# Reading the interface of a minibinder and a Thermofilum protein

The starting design is a 64-residue minibinder that lays a strand alongside a strand of its target and rests a helix against the target's helical surface. The target is the uncharacterized 18.7 kDa protein in the ribosomal RNA operon of Thermofilum pendens. All structures and binding outcomes here are computed predictions, not laboratory measurements.

Target sequence: MGEGREGYEILLDCFLKALPSEVVAGAVKRGSVVYFRVVHGKAVLMSRKIAVVGRVQGVVHGDKFTDIVLGDGNGTVTVRFWSEKKGLLEDKGLAEGSTAKVLGVLRESREGTVYVTPIAVQSVPDGYLEEFTARIREDRDFLATFIEKQRSTVDAEEAKPPIGRDFSEKR

Starting design: MSEAERLGYEPIPVILPYDIDNPEPAALVYRLVLAMDESSEDFEDLALNDGKGNVRFVFWIRPL

Backbone model:
Amino acid sequence: MGEGREGYEILLDCFLKALPSEVVAGAVKRGSVVYFRVVHGKAVLMSRKIAVVGRVQGVVHGDKFTDIVLGDGNGTVTVRFWSEKKGLLEDKGLAEGSTAKVLGVLRESREGTVYVTPIAVQSVPDGYLEEFTARIREDRDFLATFIEKQRSTVDAEEAKPPIGRDFSEKR
Amino acid sequence: MSEAERLGYEPIPVILPYDIDNPEPAALVYRLVLAMDESSEDFEDLALNDGKGNVRFVFWIRPL
Repeated sequence: MGEGREGYEILLDCFLKALPSEVVAGAVKRGSVVYFRVVHGKAVLMSRKIAVVGRVQGVVHGDKFTDIVLGDGNGTVTVRFWSEKKGLLEDKGLAEGSTAKVLGVLRESREGTVYVTPIAVQSVPDGYLEEFTARIREDRDFLATFIEKQRSTVDAEEAKPPIGRDFSEKR
Repeated sequence: MSEAERLGYEPIPVILPYDIDNPEPAALVYRLVLAMDESSEDFEDLALNDGKGNVRFVFWIRPL
């Protein structure tokens, strides 16, 4: 069955770009932390932090938080502004029909619903969603290719002298 | 020991020259920053300047 050993997972310590329709499907819980995980060819990109751009499809005010629903035409994700985060919405002019960029982390509600906890929010021009969507694919391809090339360089260096014994044991 | 190492990831350090007289490595640094989102507040944590015009990134990988 193929060469599964050539596949790899890359954990990024930065905001991984995502479309609203990808976020819930890519949510993976490891311990108490929810990660966004997306497959790109033989690589898997993963991060606890995401950057997502979408059109505001709804604003739902609740007692303890305000939800903004972002969409990309293929699906949605909820961004939840708890009371201590409501200042992020001030002077942004975000309303249904606006296009927003959100930097945040994934969380899971008690009911099992995945949402984004925002770190930063901004209004962006309406054409930005199309540009962001096109850029995502190029960026993922670049990252996967670049890191695979760097991995190959490390592997070549390990093949020379006895680089520390990898306890994985070559089976 | 970092949390990534405890989760089974191995580090791949990347050191790129960041020198005004050698623009191709600088262009690569900018390309990485763009790929990881230009407004990321964590960029400074990913890139360390060594005082000789180098920038350092660390990526974490593991086999699937």

In the binder's second strand, W60 and R62 form backbone hydrogen bonds with target L11 and E9. L28, L32 and A35, on its second helix, cover a hydrophobic patch formed by target F142, L143 and F146. Just past that helix, D37 pairs with target K101.

Changes always refer to the binder, as do residues not marked as the target's. Each variant is made from, and compared with, the best design so far.

## The loop after the second helix, and the strands

Q: What does D37E do?

A: It is predicted to bind better and is carried forward. Like aspartate, glutamate in this loop touches target F15 and K17 and pairs with target K101. It also reaches target A51 and forms a salt bridge with target K17, while M36 gains a backbone hydrogen bond to target F15. The longer acid probably spans this basic site more easily.

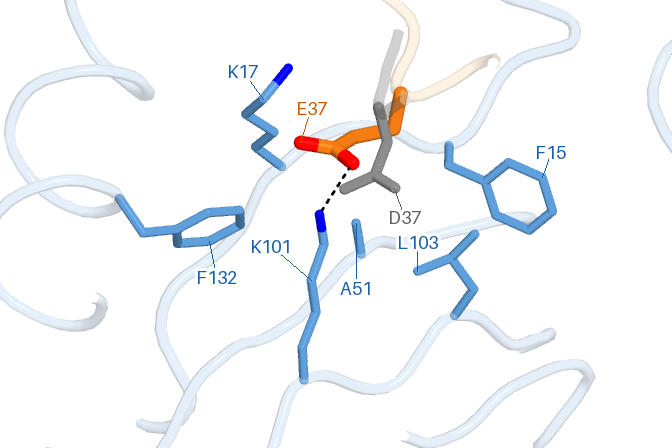
D37E, with the old side chain in gray, the new one in orange and target residues, including F15, K17 and K101, in blue. Here and below, any dashes link polar atoms that lie close in one sampled model; the text counts only contacts that most of the models share.

Q: How does V58T fare?

A: It scores level with the best design so far and is not kept. Neither side chain at this second-strand position holds a target contact, so the added hydroxyl has no evident partner.

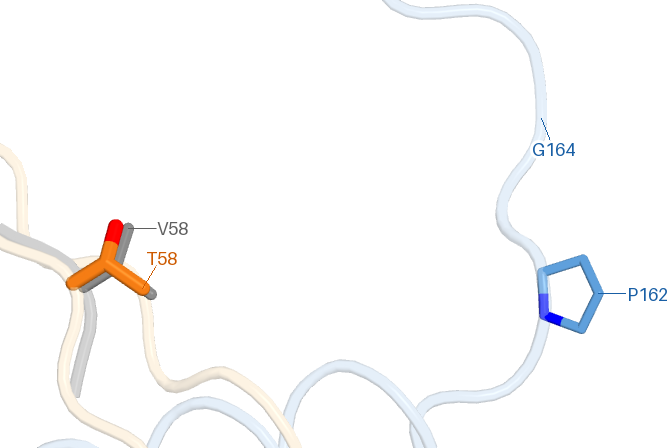
V58T with target P162 and G164.

Q: What follows from P11W, in the first strand?

A: Predicted binding is far worse, so proline stays. Neither residue steadily touches the target, although neighboring I12 loses target Q150. The contacts hardly explain so large a drop; proline may help shape the strand.

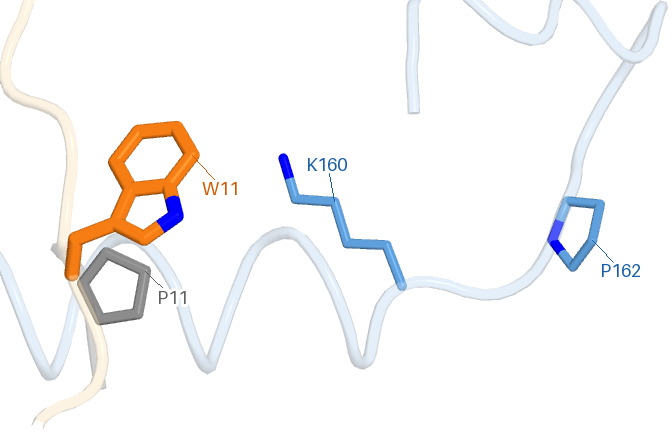
P11W with target K160 and P162.

## The helices and flanking loops

Q: How does L32V+E38K+L46M compare?

A: It scores about the same and is set aside. The smaller V32 still meets target F142 and F146. Where E38 only grazes the surface, K38 touches target C14 and hydrogen-bonds to the backbone of target D13. Position 46 stays out of contact.

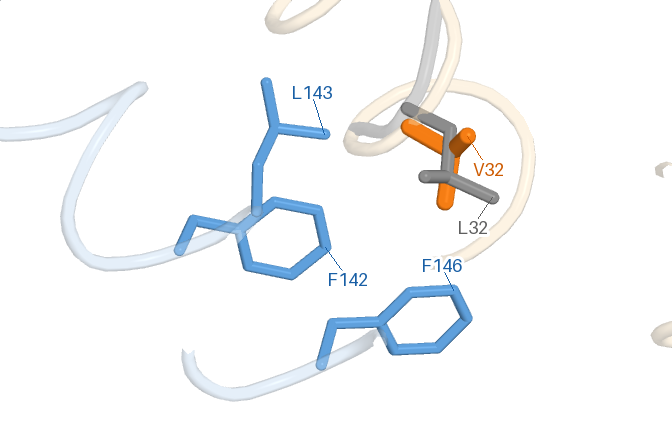
L32V with target F142, L143 and F146.

Q: What happens with Y9F+L34D?

A: Predicted binding is essentially unchanged, and the pair is not adopted. Without its hydroxyl, loop residue 9 gives up hydrogen bonds to target E9 and R30 but gains contact with target I10 and M46. D34, on the second helix, pairs with target R135 while approaching the like charge of target D139. Gains and costs may cancel.

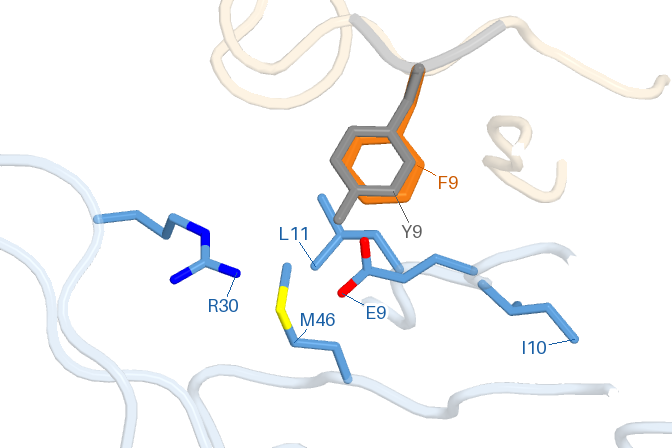
Y9F with target E9, I10, L11, R30 and M46.

Q: What about L46F+R56E?

A: By the model, it is about as likely to bind, and it is not kept. These positions, in the third helix and second strand, have no lasting target contact before or after, which may be why even a charge reversal matters little.

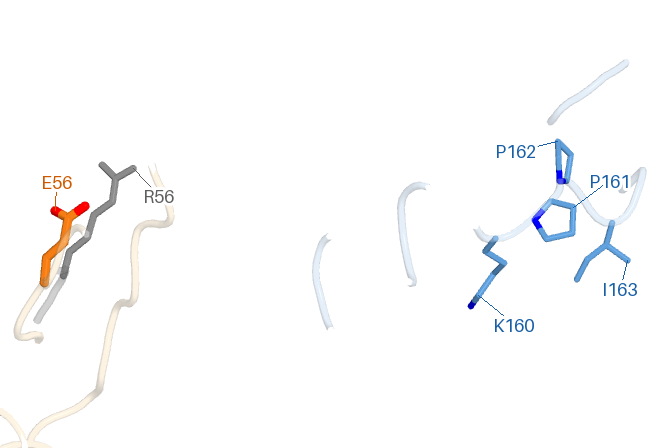
R56E with target K160, P161, P162 and I163.

Q: How does Y9F+L34D+D50E fare?

A: It scores above the best design so far, and all three changes are carried forward. F9 again trades hydrogen bonds for hydrophobic contact, and D34 again pairs with target R135. Since Y9F+L34D alone is neutral, D50E appears to make the difference in this combination. The contacts do not show why: neither acid at this third-helix position steadily meets the target.

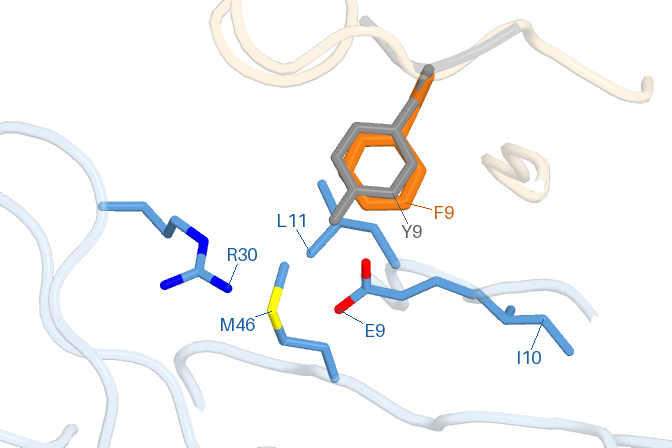
Y9F beside target E9, I10, L11, R30 and M46.

Q: What does F9Y+M36L do?

A: The score hardly moves, so F9 and M36 remain. Tyrosine recovers its hydrogen bonds to target E9 and R30 but leaves target I10 and M46. At the end of the second helix, L36 preserves the backbone bond to target F15 and sits against target L12, C14 and L143, apparently a fair substitute here.

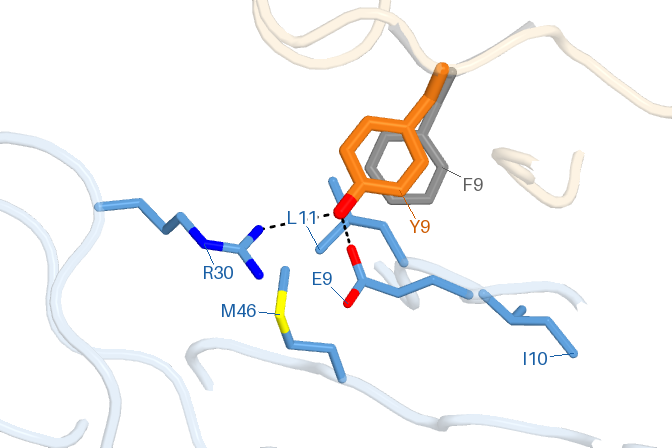
F9Y with target E9, L11, R30 and M46.

Q: And M36V+E38W+K52R?

A: This variant is predicted to bind worse and is dropped. The backbone bond to target F15 shifts from residue 36 to E37, which loses its salt bridge with target K17. W38 leaves target C14 and only brushes the surface, while position 52 makes no steady contact. Branched valine or bulky tryptophan may displace the loop, but no change is isolated.

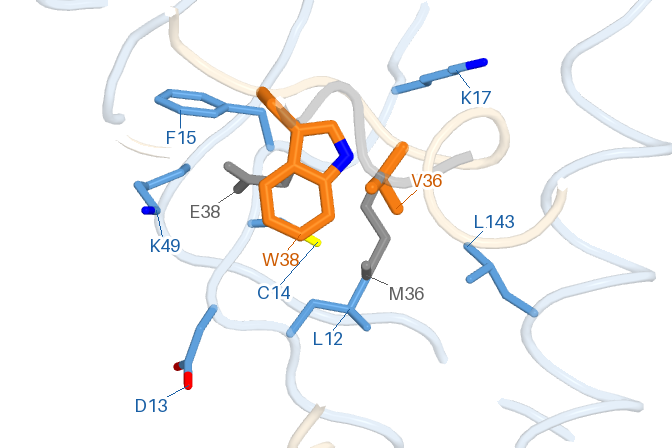
M36V+E38W with target C14, F15, K17 and L143.

## The strands and the target's helical face

Q: What is the effect of F59L?

A: The design is less likely to bind, by the model, and F59 stays. Phenylalanine reaches from the second strand to target L12, F146 and I147, linking the target's strand and helix. Leucine retains only target I147 and picks up target Q150, suggesting that it is too small to fill this junction.

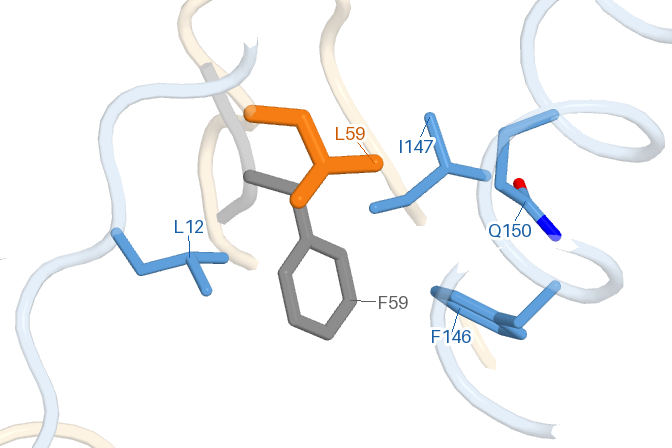
F59L with target L12, F146, I147 and Q150.

Q: How does I12L+F43I compare?

A: It scores slightly above the best design so far, and both changes are kept. In the first strand, L12 maintains contact with target Q150 and R151 and extends to target V154. Position 43 stays off the interface. The added hydrophobic contact may help, though the changes are not tested separately.

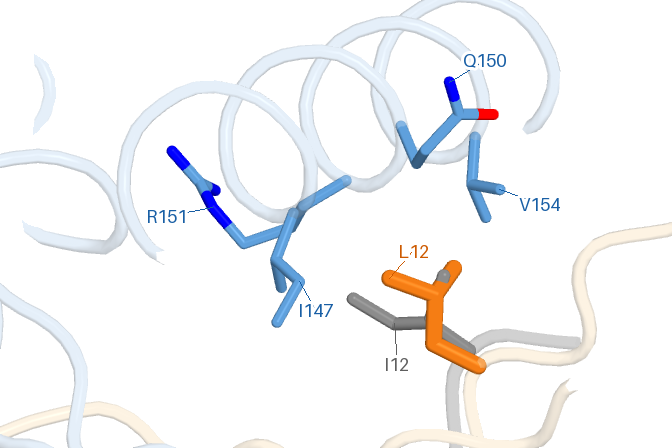
I12L with target I147, Q150, R151 and V154.

Q: What does P63M do at the end of the second strand?

A: Predicted binding is about the same, and proline remains. Methionine keeps the contact with target Y8 and adds target R151, but small losses elsewhere, such as M36 parting from target L143, may offset that.

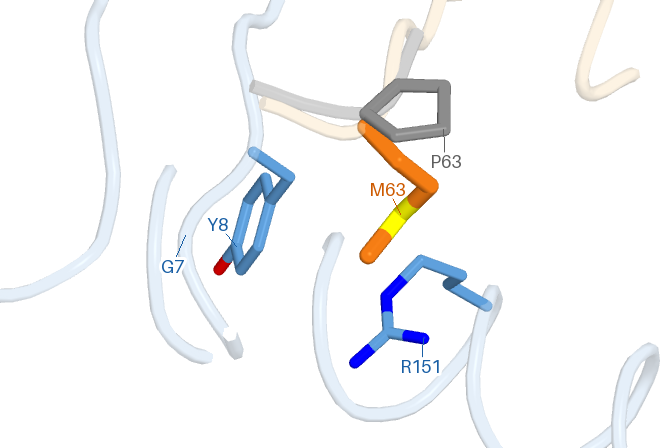
P63M with target G7, Y8 and R151.

## The contact face of the second helix

Q: What happens with R31V+L32Y+A35D?

A: It is far less likely to bind, by the model, and is discarded. The binder cannot be placed reliably, so only the old contacts offer clues. Valine cannot reproduce the R31 salt bridge with target D139, and tyrosine adds bulk beside target F142 and F146. Aspartate puts a charge where A35 fits against target D139, F142 and L143. Any of these could contribute.

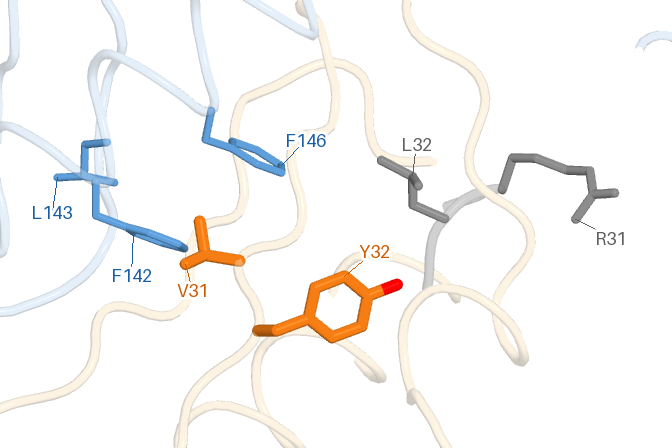
R31V+L32Y, with the old binder laid onto the new pose, and target F142, L143 and F146.

Q: How does L7W+A35E+M36W fare?

A: It scores far below the best design so far and is rejected. Again no trustworthy arrangement emerges. Beforehand, L7 on the first helix touches target R30 and Y35, while A35 and M36 both meet target L143. Every replacement is larger, so crowding is plausible, as is repulsion between E35 and target D139.

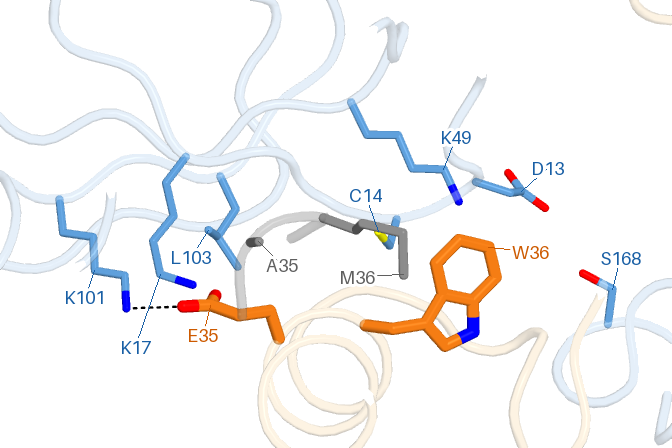
A35E+M36W, with the old binder laid onto the new pose, and target D13, C14, K17 and K101.

## The paired strand, the tail and the helix end

Q: What follows from D34W+F59Y+L64R?

A: Predicted binding is worse, and nothing is kept. W34 touches target R135 but cannot form the salt bridge. Y59 loses target F146, and R64 retains the tail's contacts while bringing a positive charge near target R37. Each is a possible cost.

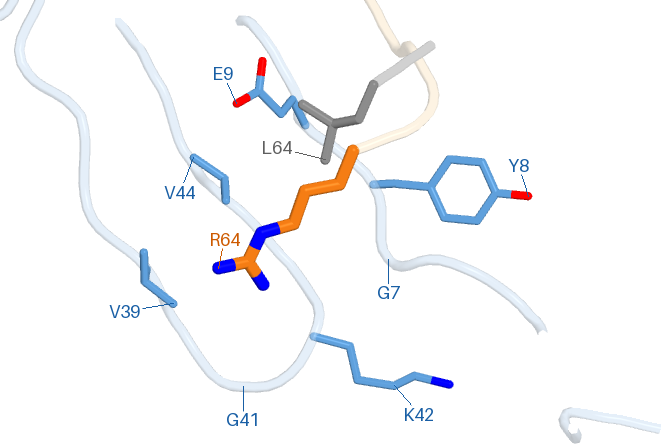
L64R with target G7, Y8, E9 and V44.

Q: What about W60M+I61F+P63Y?

A: It scores below the best design so far and is dropped. M60 preserves the backbone bond to target L11, F61 exchanges target I10 for I147, and Y63 leaves target Y8 and hydrogen-bonds to target D155. F59 also loses target F146, so the new rings may unsettle the strand's fit.

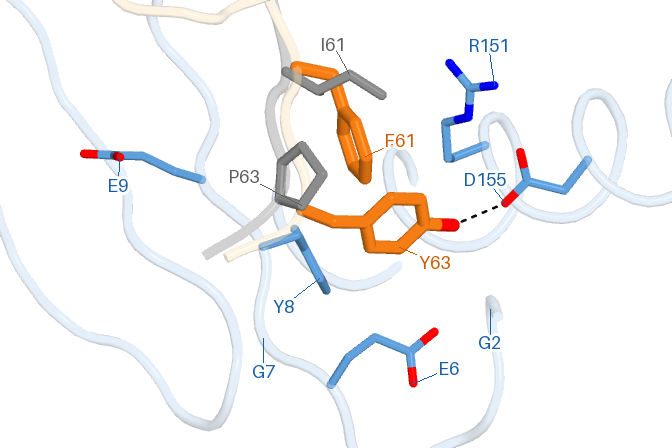
I61F+P63Y with target E6, Y8, R151 and D155.

Q: How does M36L+E37D compare?

A: By the model, it is less likely to bind, so M36 and E37 stay. D37 still pairs with target K17 and K101 but no longer reaches target F15 or A51, and residue 36 loses its backbone bond to target F15. The shorter acid is the likelier cause, given the result of D37E alone and the neutral F9Y+M36L.

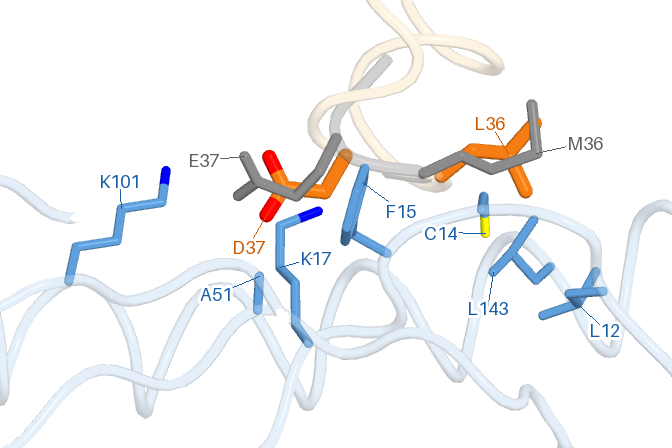
M36L+E37D with target C14, F15, K17, A51 and K101.

Q: What does L64H do at the tail?

A: It scores about level and is not adopted. Histidine keeps the backbone bond to target G7 but gives up leucine's contacts with target Y8, E9 and V44. Those may matter little, or new contacts near target K170 may compensate.

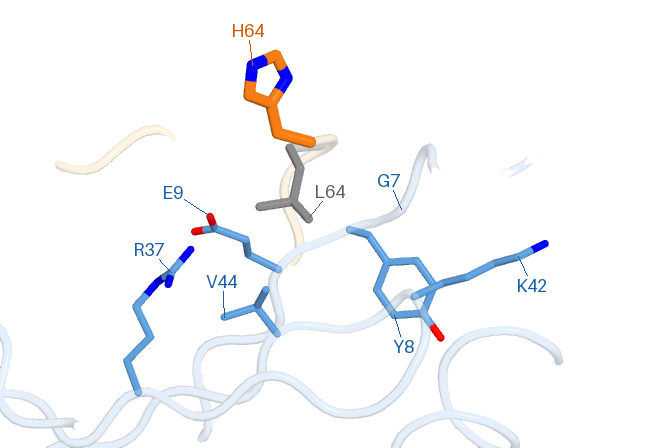
L64H with target G7, Y8, E9 and V44.

Q: What happens with M36W+E38V+P63M?

A: It is predicted to bind far worse and is discarded. W36 keeps the backbone bond to target F15 but swaps target L143 for L12. V38 settles against target C14, and M63 adds target E6 and R151. P63M alone is neutral, so suspicion falls on the other changes, though the contacts do not explain the size of the loss.

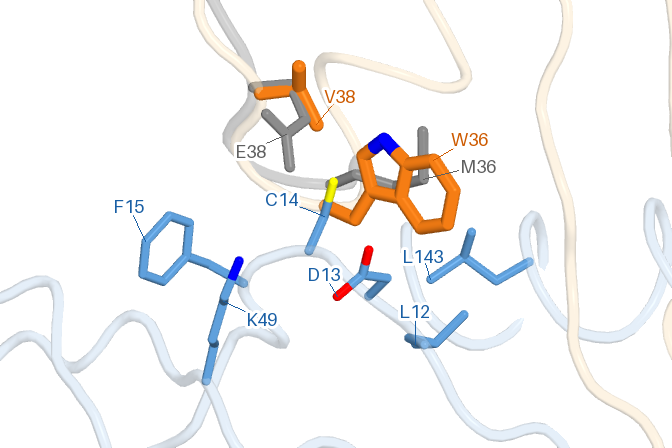
M36W+E38V with target L12, C14, F15 and L143.

## The interface as a whole

The best design overall carries Y9F+I12L+L34D+D37E+F43I+D50E. It is predicted to bind far better than the start, with moderate confidence in the modelled interface.

Final design: MSEAERLGFEPLPVILPYDIDNPEPAALVYRLVDAMEESSEDIEDLALNEGKGNVRFVFWIRPL

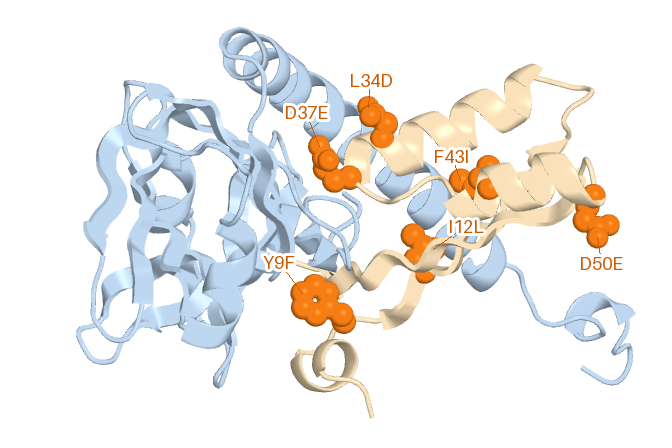
The final complex, with the target in pale blue, the binder in pale orange and side chains that differ from the start as orange spheres.

The predictions favor a binder that pairs its backbone with target G7, E9 and L11 while covering target F142, L143, F146 and I147 with hydrophobic side chains. Phenylalanine suits binder position 59, where those surfaces meet. At position 37, glutamate is favored over aspartate for the site around target F15, K17 and K101.

On the second helix, the favored design keeps arginine at 31 opposite target D139, aliphatic residues at 28 and 32, alanine at 35 and methionine at 36, although the evidence comes from contacts and combined changes. Leucine at 12 may help slightly, position 9 accepts phenylalanine or tyrosine, and glutamate at 50 appears useful without steadily touching the target.

The predictions argue against leucine at 59 and tryptophan in place of P11. They also disfavor combinations that put an acid at 35, tryptophan or valine at 36, or aromatic rings at 61 and 63.